# Reading the interface between a minibinder and a carrier domain

The target is a carrier domain-containing protein from Enterobacterales, and the sequence used here may represent just one domain of it.

Target sequence: MNEVDLDDVNKEQVKVLALQQYIVWLQDVLEKSVSAEDNFLDIGGHSMIAIALNERVRNEFNLTLSMERLYNSTLSETFYSTK

The starting design is a 75-residue minibinder: SKREKKRFIRRLLKKMEREKGISEDPQYEQKIAFAKFILKRPKKRPLSVLLQELLEIVAQENPEDEKELRRIINQ

In silico complex, binder last:
């Protein structure tokens, strides 16, 4: 009985945790409330923040975020479109 | 010109990709990703703003590249 692939479930759970952590980091850096439905640029994000935090996401969660999606869509969309 | 700006970014990227394996900067791959993003012609943010952000990155990495980029931006 080895038909269940738990790795796919874990990868999606990792994205949920990573998004939550990214929001915490953004709130600390920007000193304001941040929602998963916000756009990175609209809340005051810029390249130096993205470079630092996206590297932390890669290191801590093994997820590579798209700058294009981060700049052009919501935080939620950015994380859940990640491969 | 816009063509000169993109040519500079392509040269910068080629150099950065070559040095990726020996760079001591833990953010180096994210800096490369940002330069590639500029070449994809992002619509939500003006190129002039993106180039100013690139200038901040380049200033951290190489003073000669900083000088050249600053010259190109101000043309």
């Amino acid at each position: 009985m080895n038909e269940v692939d738990l790795d796919d479930v874990n990868k999606e759970q990792v994205k949920v945790l990573a998004l939550q952590q990214y929001i915490v980091w953004l709130q600390d850096v920007l000193e304001k409330s941040v929602s998963a439905e916000d756009n990175f640029l609209d809340i005051g994000g810029h390249s130096m923040i993205a470079i630092a935090l996206n590297e932390r996401v890669r290191n801590e969660f093994n997820l590579t975020l798209s700058m294009e999606r981060l700049y052009n869509s919501t935080l939620s969309e950015t994380f859940y479109s990640t491969k | 010109s816009k063509r000169e700006k993109k040519r500079f970014i392509r040269r910068l990227l080629k150099k950065m990709e070559r040095e990726k394996g020996i760079s001591e900067d833990p953010q180096y791959e994210q800096k490369i990703a940002f330069a590639k993003f500029i070449l994809k012609r992002p619509k939500k943010r003006p190129l002039s703003v993106l180039l100013q952000e690139l200038l901040e990155i380049v200033a951290q990495e190489n003073p000669e590249d900083e000088k050249e980029l600053r010259r190109i931006i101000n043309q």

All the structures and binding outcomes described here are computed predictions, with no affinity measurements behind them.

The starting design lays its second helix across a mostly helical surface of the target. At one end, binder Gln27, Gln30 and Lys31 gather around target Ile51, and Gln30 also rests against target Asn54 and Glu55, forming a hydrogen bond with the latter. Farther along, binder Phe34 meets target Ser47, and binder Phe37 lies against target Met67, Glu68 and Tyr71.

In the binder's following loop, Lys44 hydrogen-bonds to target Asn39 and touches target Leu41 and Asn72, while Arg45 leans on the same leucine. From the binder's third helix, Glu53 contacts target Ser47 and hydrogen-bonds to target Tyr71, and Ile57 reaches target Ile51. Every substitution below is made in the best binder so far, called the template.

1. Ala33→Ser + Glu53→Arg is predicted to diminish binding greatly. In the template, binder Ala33 only grazes target Met67, whereas binder Glu53 engages target Ser47 and Tyr71. The new design cannot be placed reliably on the target, so there are no new contacts to read. Arginine reverses the charge and cannot accept a hydrogen bond as glutamate does, which is a plausible cause, although the serine may contribute. The starting design remains the template.

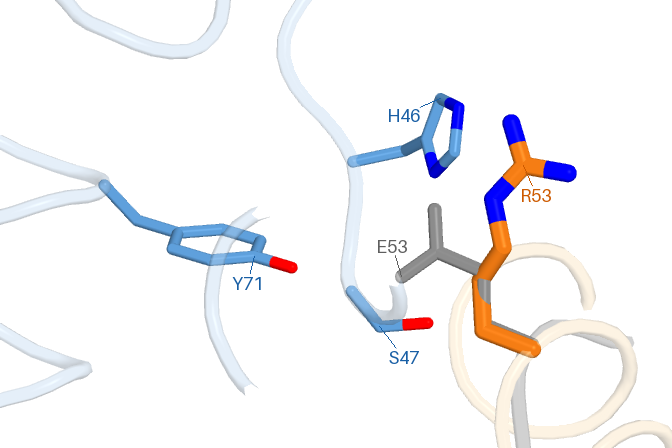
Glu53→Arg is laid onto the template's pose near target His46, Ser47 and Tyr71, with the old side chain in gray, the new one in orange and target residues in blue. Dashes in these pictures mark polar contacts in a single prediction; the description keeps to bonds found in a majority of the models.

2. With Gln30→Asn, the design is far less likely to bind, by the model, and is set aside. Asparagine keeps the amide but is one methylene shorter. Binder Gln30 spans target Ile51, Asn54 and Glu55, and after the substitution no dependable pose emerges. The shorter side chain probably cannot both cover that surface and reach the hydrogen bond to target Glu55. A chemically conservative change can still be a large geometric one.

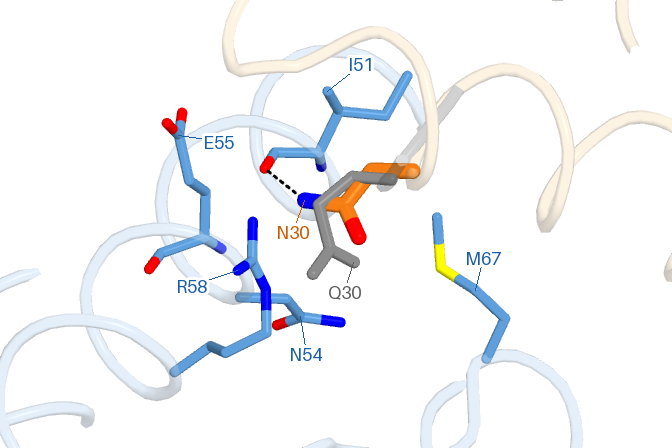
Gln30→Asn is shown with target Ile51, Asn54, Glu55, Arg58 and Met67.

3. Phe37→Leu + Glu53→Leu is expected to hurt binding badly, and the template stays. The first substitution removes an aromatic ring beside target Met67, Glu68 and Tyr71. The second replaces the hydrogen-bonding partner of target Tyr71 with a hydrocarbon side chain. The placement of this design is uncertain, and this comparison alone cannot divide the blame.

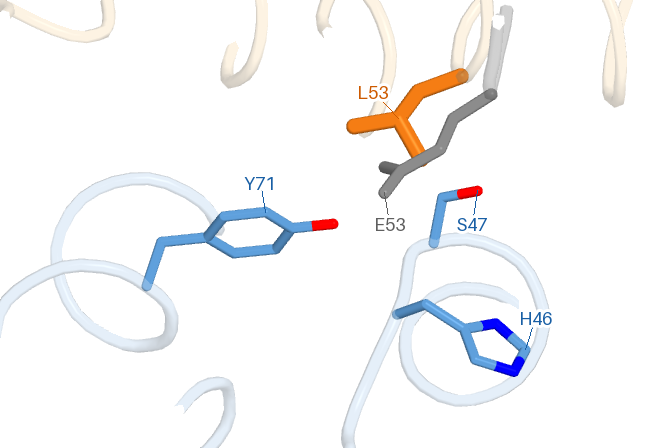
Glu53→Leu is overlaid on the template's pose beside target His46, Ser47 and Tyr71.

4. Phe37→Leu alone is predicted to boost binding greatly, and this design becomes the template. Leucine keeps the contacts with target Met67, Glu68 and Tyr71. Around it, binder Ala33 and Phe34 now settle against target Met67, and binder Lys40 forms a salt bridge with target Glu68. The smaller side chain seems to let the whole helix seat more closely. Design 3 differs from this one only by Glu53→Leu, so that substitution accounts for the gap between them.

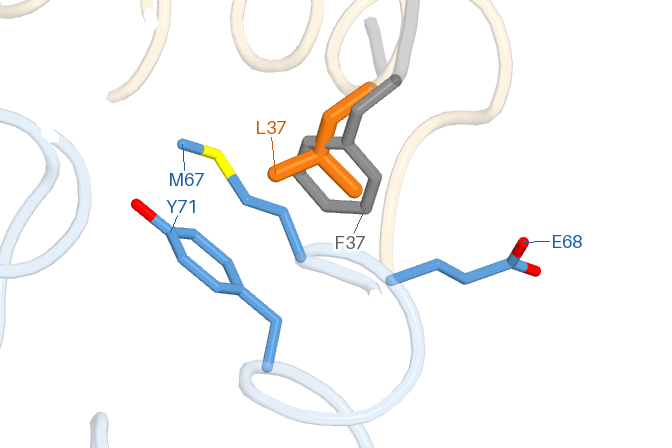
Phe37→Leu appears against target Met67, Glu68 and Tyr71.

5. Lys2→Glu leaves predicted binding about the same. This position lies in the binder's first helix, and neither side chain makes a lasting contact with the target. That probably explains why even a charge reversal is tolerated. The substitution is not carried forward.

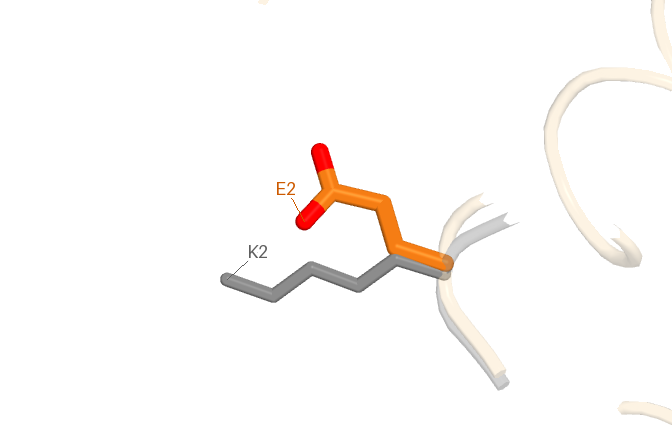
Lys2→Glu is shown with no target residue near enough to draw.

6. Gln27→Asp + Arg45→Glu makes binding much less likely, by the model, and neither is kept. In the template, binder Gln27 touches target Ile51, and binder Arg45 lies along target Leu41 and Tyr71. The new design has no trustworthy pose. Shorter, acidic side chains may cover these nonpolar surfaces poorly, and they may be repelled by a site that already includes target Asp42, Glu55 and Glu68. Either substitution could be responsible.

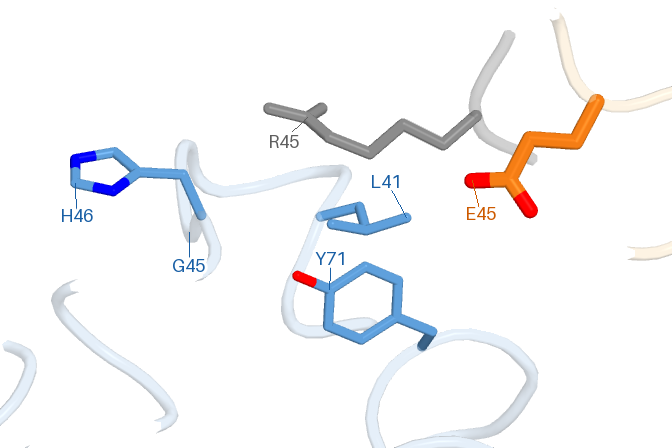
Arg45→Glu is placed on the template's pose with target Leu41, Gly45, His46 and Tyr71.

7. Gln27→Leu + Asn62→Asp is expected to help binding, and both enter the template. Binder Leu27, in the second helix, keeps the contact with target Ile51 and adds one with target Glu55. Leucine is a natural partner for isoleucine and can also lie against the carbon stem of a glutamate. Binder position 62 is in a loop with no steady target contact before or after. The leucine is thus the likelier source of the gain, though it is not tested alone.

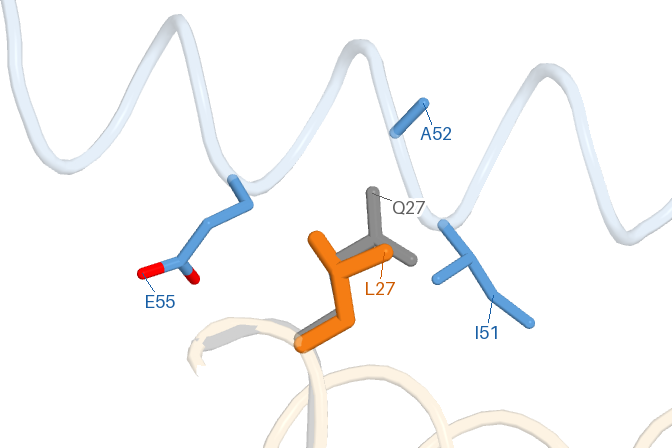
Gln27→Leu is seen beside target Ile51, Ala52 and Glu55.

8. For Ala33→Gln + Lys44→Trp, the prediction is sharply diminished binding, so the pair is dropped. In the current template, binder Lys44 touches target Asn39 and forms a salt bridge with target Asp42. Tryptophan trades these for contacts with target Leu41, Tyr71 and Asn72, including a hydrogen bond to the last. Meanwhile, binder Gln33 only brushes target Met67, binder Leu37 loses that methionine, and binder Pro42 loses target Tyr71. Added bulk at either position may unseat the helix and loop, costing more than the tryptophan's new contacts return.

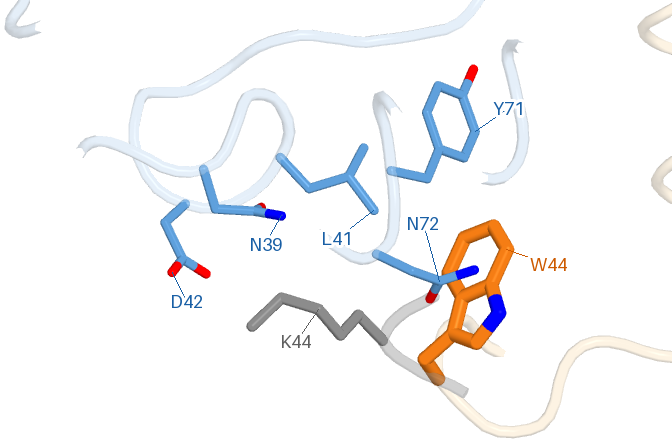
Lys44→Trp is shown among target Asn39, Leu41, Asp42, Tyr71 and Asn72.

9. Val49→Glu is expected to hurt binding and is not adopted. Neither residue at this position in the binder's third helix holds a contact with the target. Binder Glu53 even gains a hydrogen bond to the backbone of target Ser47, so the contacts do not explain the loss. One possibility is that a charge here disturbs the binder's own packing.

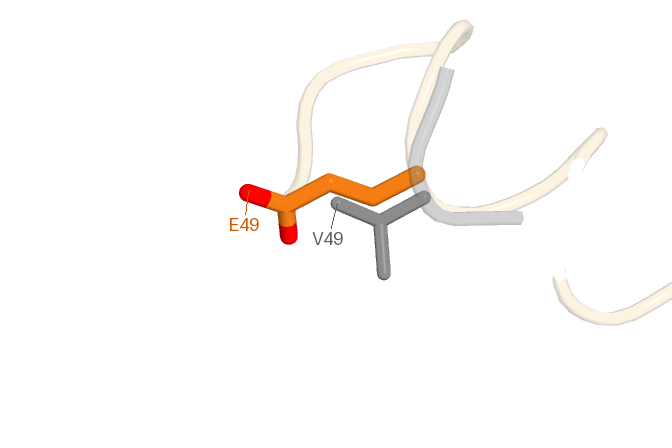
Val49→Glu appears without target residues, as none is close enough to draw.

10. Leu27→Gln + Leu37→Phe, which restores two starting residues, is predicted to diminish binding greatly. Binder Gln27 keeps target Ile51 but gives up target Glu55. Binder Phe37 has the same target neighbors as the leucine, yet binder Ala33 and Phe34 come away from target Met67, and binder Pro42 from target Tyr71. A new hydrogen bond from binder Glu53 to the backbone of target Ser47 evidently does not compensate. The pattern fits the idea that the ring props the helix away from the surface, and the template keeps both leucines.

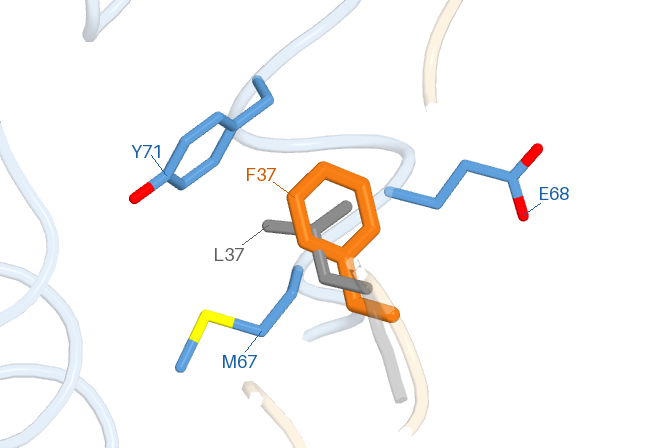
Leu37→Phe is drawn with target Met67, Glu68 and Tyr71.

11. A design carrying Gln30→Ile + Phe34→Asn is far less likely to bind, by the model, and is discarded. It yields no convincing pose, leaving only the old contacts as a guide. Isoleucine cannot make the hydrogen bond from binder position 30 to target Glu55. Asparagine lacks the broad nonpolar face that binder Phe34 presents to target Ser47 and Met67. Both losses could matter, and their shares cannot be separated here.

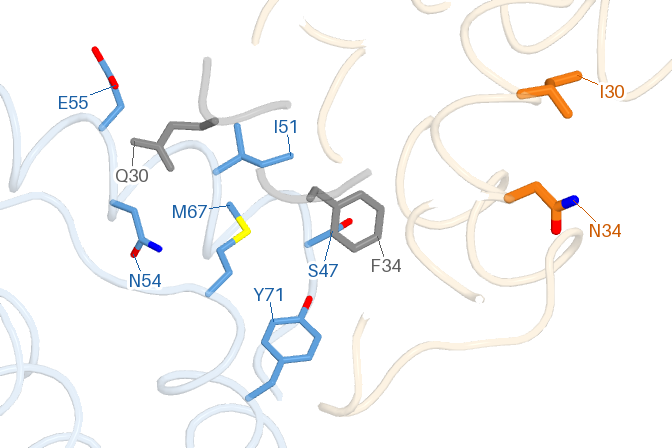
Gln30→Ile + Phe34→Asn is superimposed on the template's pose with target Ser47, Ile51, Asn54, Glu55, Met67 and Tyr71.

12. Lys6→Ile + Ala35→Val is predicted to boost binding, and the design becomes the template. Binder position 6 is in the first helix and position 35 in the second. Neither has a persistent target contact before or after, so the interface offers no direct explanation. The more hydrophobic side chains might firm up the binder's fold, but that is conjecture, and neither can be credited individually.

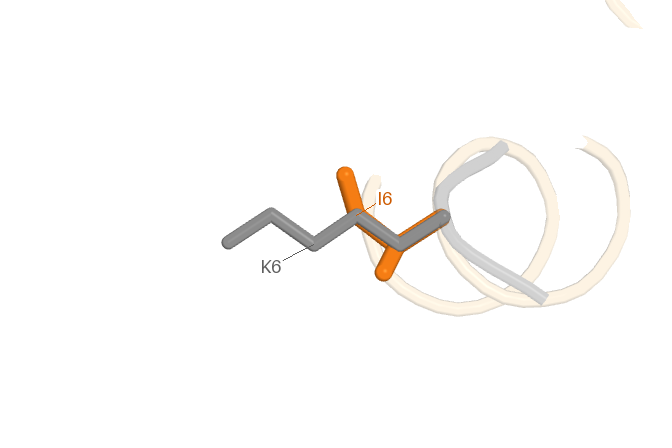
Lys6→Ile is pictured with no target residue within drawing distance.

13. Ile6→Lys + Arg45→Lys is expected to hurt binding, leaving the template unchanged. Binder position 6 still has no steady target contact. In the loop, binder Arg45 rests on target Leu41 and Tyr71, whereas lysine merely skims these and target Gly45, His46 and Ser47. The charge is preserved, so arginine's flat guanidinium group may be what suits this surface. However, the design also undoes part of design 12, which could equally explain the decline.

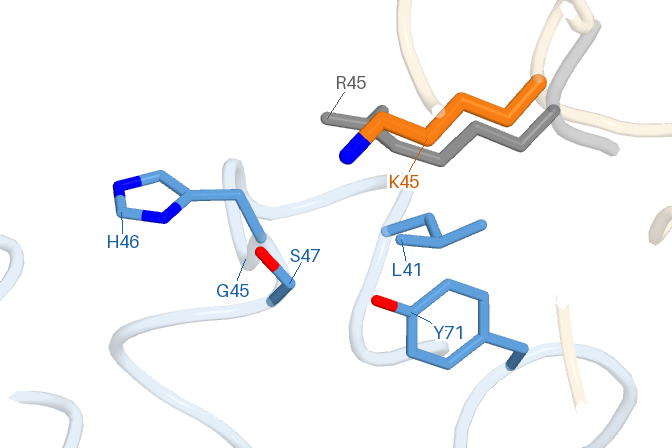
Arg45→Lys is shown near target Leu41, Gly45, His46, Ser47 and Tyr71.

14. After Tyr28→Ile + Leu37→Phe, binding is much less likely, by the model, and the template stands. Binder position 28, in the second helix, has no regular target partner with either residue. Binder Phe37 again meets target Met67, Glu68 and Tyr71, and again binder Ala33 loses target Met67. Binder Lys44 also parts from target Asn39 and Asp42, although binder Ile57 picks up target Met48. Given designs 4 and 10, phenylalanine is the main suspect, but an effect of Tyr28→Ile cannot be excluded.

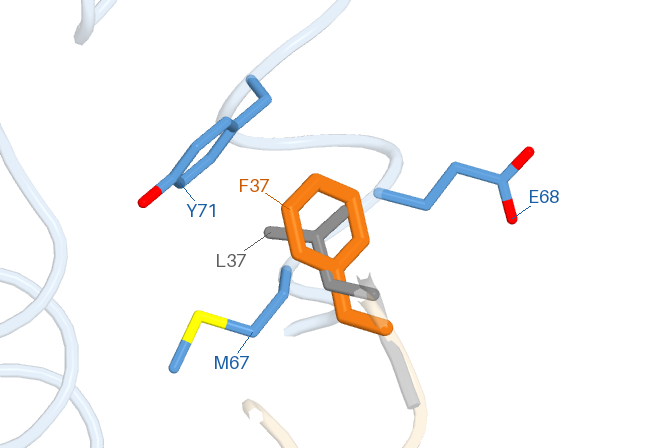
Leu37→Phe is viewed beside target Met67, Glu68 and Tyr71.

15. Leu37→Val + Lys43→His is predicted to diminish binding and is not retained. Valine still reaches target Met67, Glu68 and Tyr71, while histidine gives up only a glancing contact with target Asn72. The binder's loop contacts shift: Lys44 leaves target Asn39, and Arg45 exchanges target Tyr71 for a hydrogen bond to the backbone of target Gly45. Valine is shorter than leucine and less favorable in a helix, so it may fit less well, though the histidine could also alter the loop.

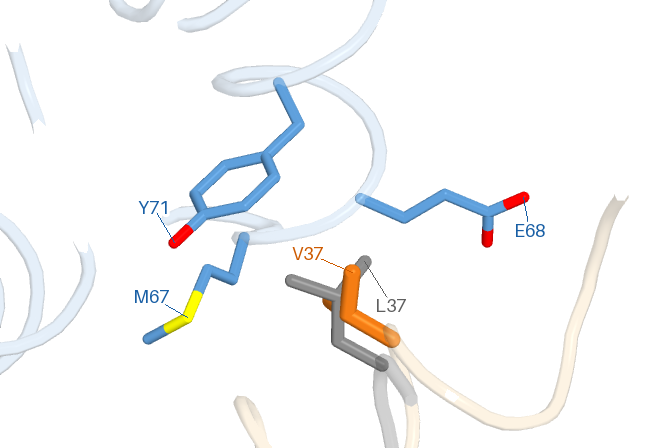
Leu37→Val is displayed against target Met67, Glu68 and Tyr71.

16. Ala33→Ser + Leu37→Ala is expected to hurt binding, and neither is carried forward. Binder Ser33 scarcely reaches target Met67. Binder Ala37 retains target Met67 and Tyr71 but loses target Glu68, whose salt bridge with binder Lys40 also disappears. Binder Arg45 again swaps target Tyr71 for the backbone of target Gly45. New packing of binder Phe34 against target Tyr71, and of binder Lys44 against target Asp42, appears insufficient to compensate. Alanine probably underfills its site, while polar serine may be a poor neighbor for methionine.

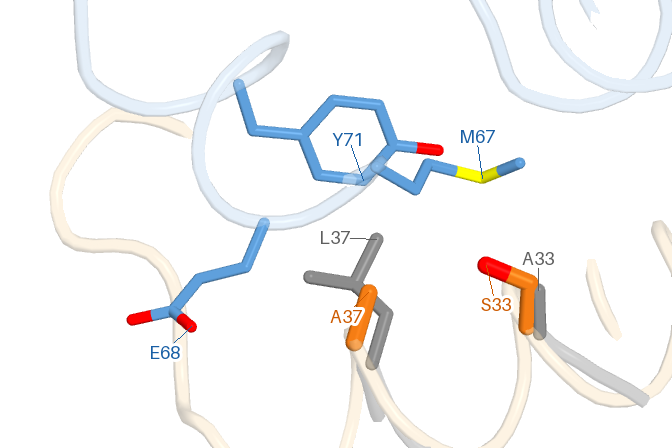
Ala33→Ser + Leu37→Ala is shown with target Met67, Glu68 and Tyr71.

17. Gln30→Val is predicted to diminish binding severely, so the template keeps its glutamine. As with asparagine and isoleucine at this binder position, no reliable pose is found. Valine could in principle suit target Ile51, but it has neither glutamine's reach toward target Asn54 nor an amide for target Glu55. Together with design 2, this suggests that the position needs length, probably combined with a hydrogen-bonding tip.

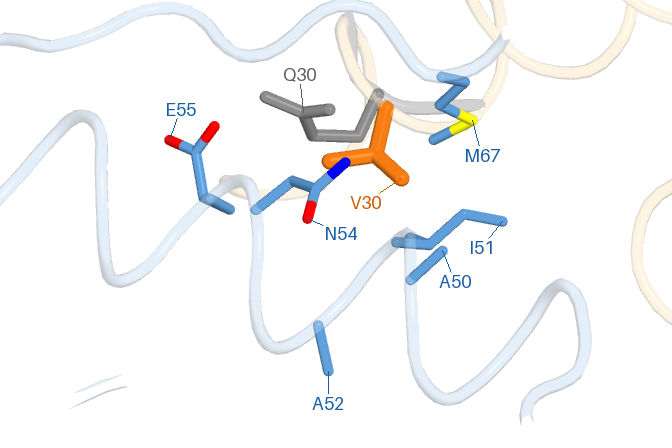
Gln30→Val appears among target Ala50, Ile51, Ala52, Asn54, Glu55 and Met67.

The best design overall is design 12, which carries Lys6→Ile + Gln27→Leu + Ala35→Val + Phe37→Leu + Asn62→Asp. By the model, it is far more likely to bind than the starting design, and its interface is predicted with confidence.

Final sequence: SKREKIRFIRRLLKKMEREKGISEDPLYEQKIAFVKLILKRPKKRPLSVLLQELLEIVAQEDPEDEKELRRIINQ

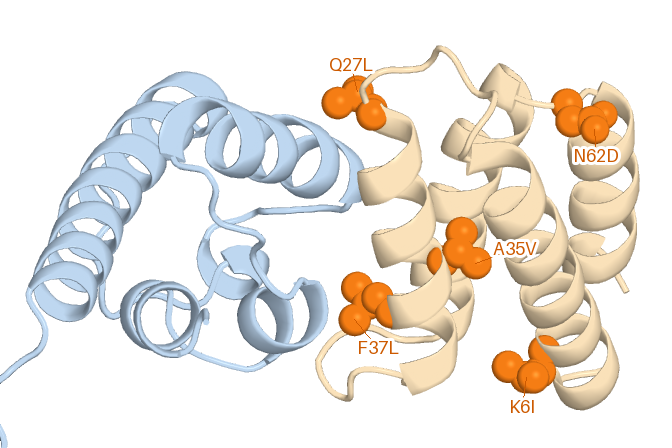
The whole final complex is shown with the target in pale blue, the binder in pale orange and the side chains that differ from the start as orange spheres.

For this target, the predictions favor a binder helix seated closely across target Ile51 and Met67. At one end, binder Leu27, Lys31, Phe34 and Ile57 supply nonpolar surface around target Ile51, while binder Gln30 extends an amide to target Glu55. At the other, binder position 37 does best with leucine, a medium-sized aliphatic residue. It appears to leave room for the binder's small Ala33 and aromatic Phe34 to meet target Met67, and for binder Lys40 to pair with target Glu68.

Around that helix, the favored binder keeps Glu53 as a polar partner for target Ser47, Pro42 against target Tyr71, a positive Lys44 beside target Asp42, and Arg45 across target Leu41 and Tyr71. The evidence for the lysine and arginine comes from paired substitutions, as does the support for hydrophobic residues at binder positions 6 and 35, so these preferences are less certain.

The predictions argue most clearly against shortening binder Gln30, placing phenylalanine at position 37, replacing Glu53 with leucine, or putting glutamate at position 49. More tentatively, they disfavor very small residues at binder position 37, larger or polar ones at 33, tryptophan at 44, and acids at 27 and 45. Throughout, a substitution is best judged by what happens to its neighbors' contacts as well as its own.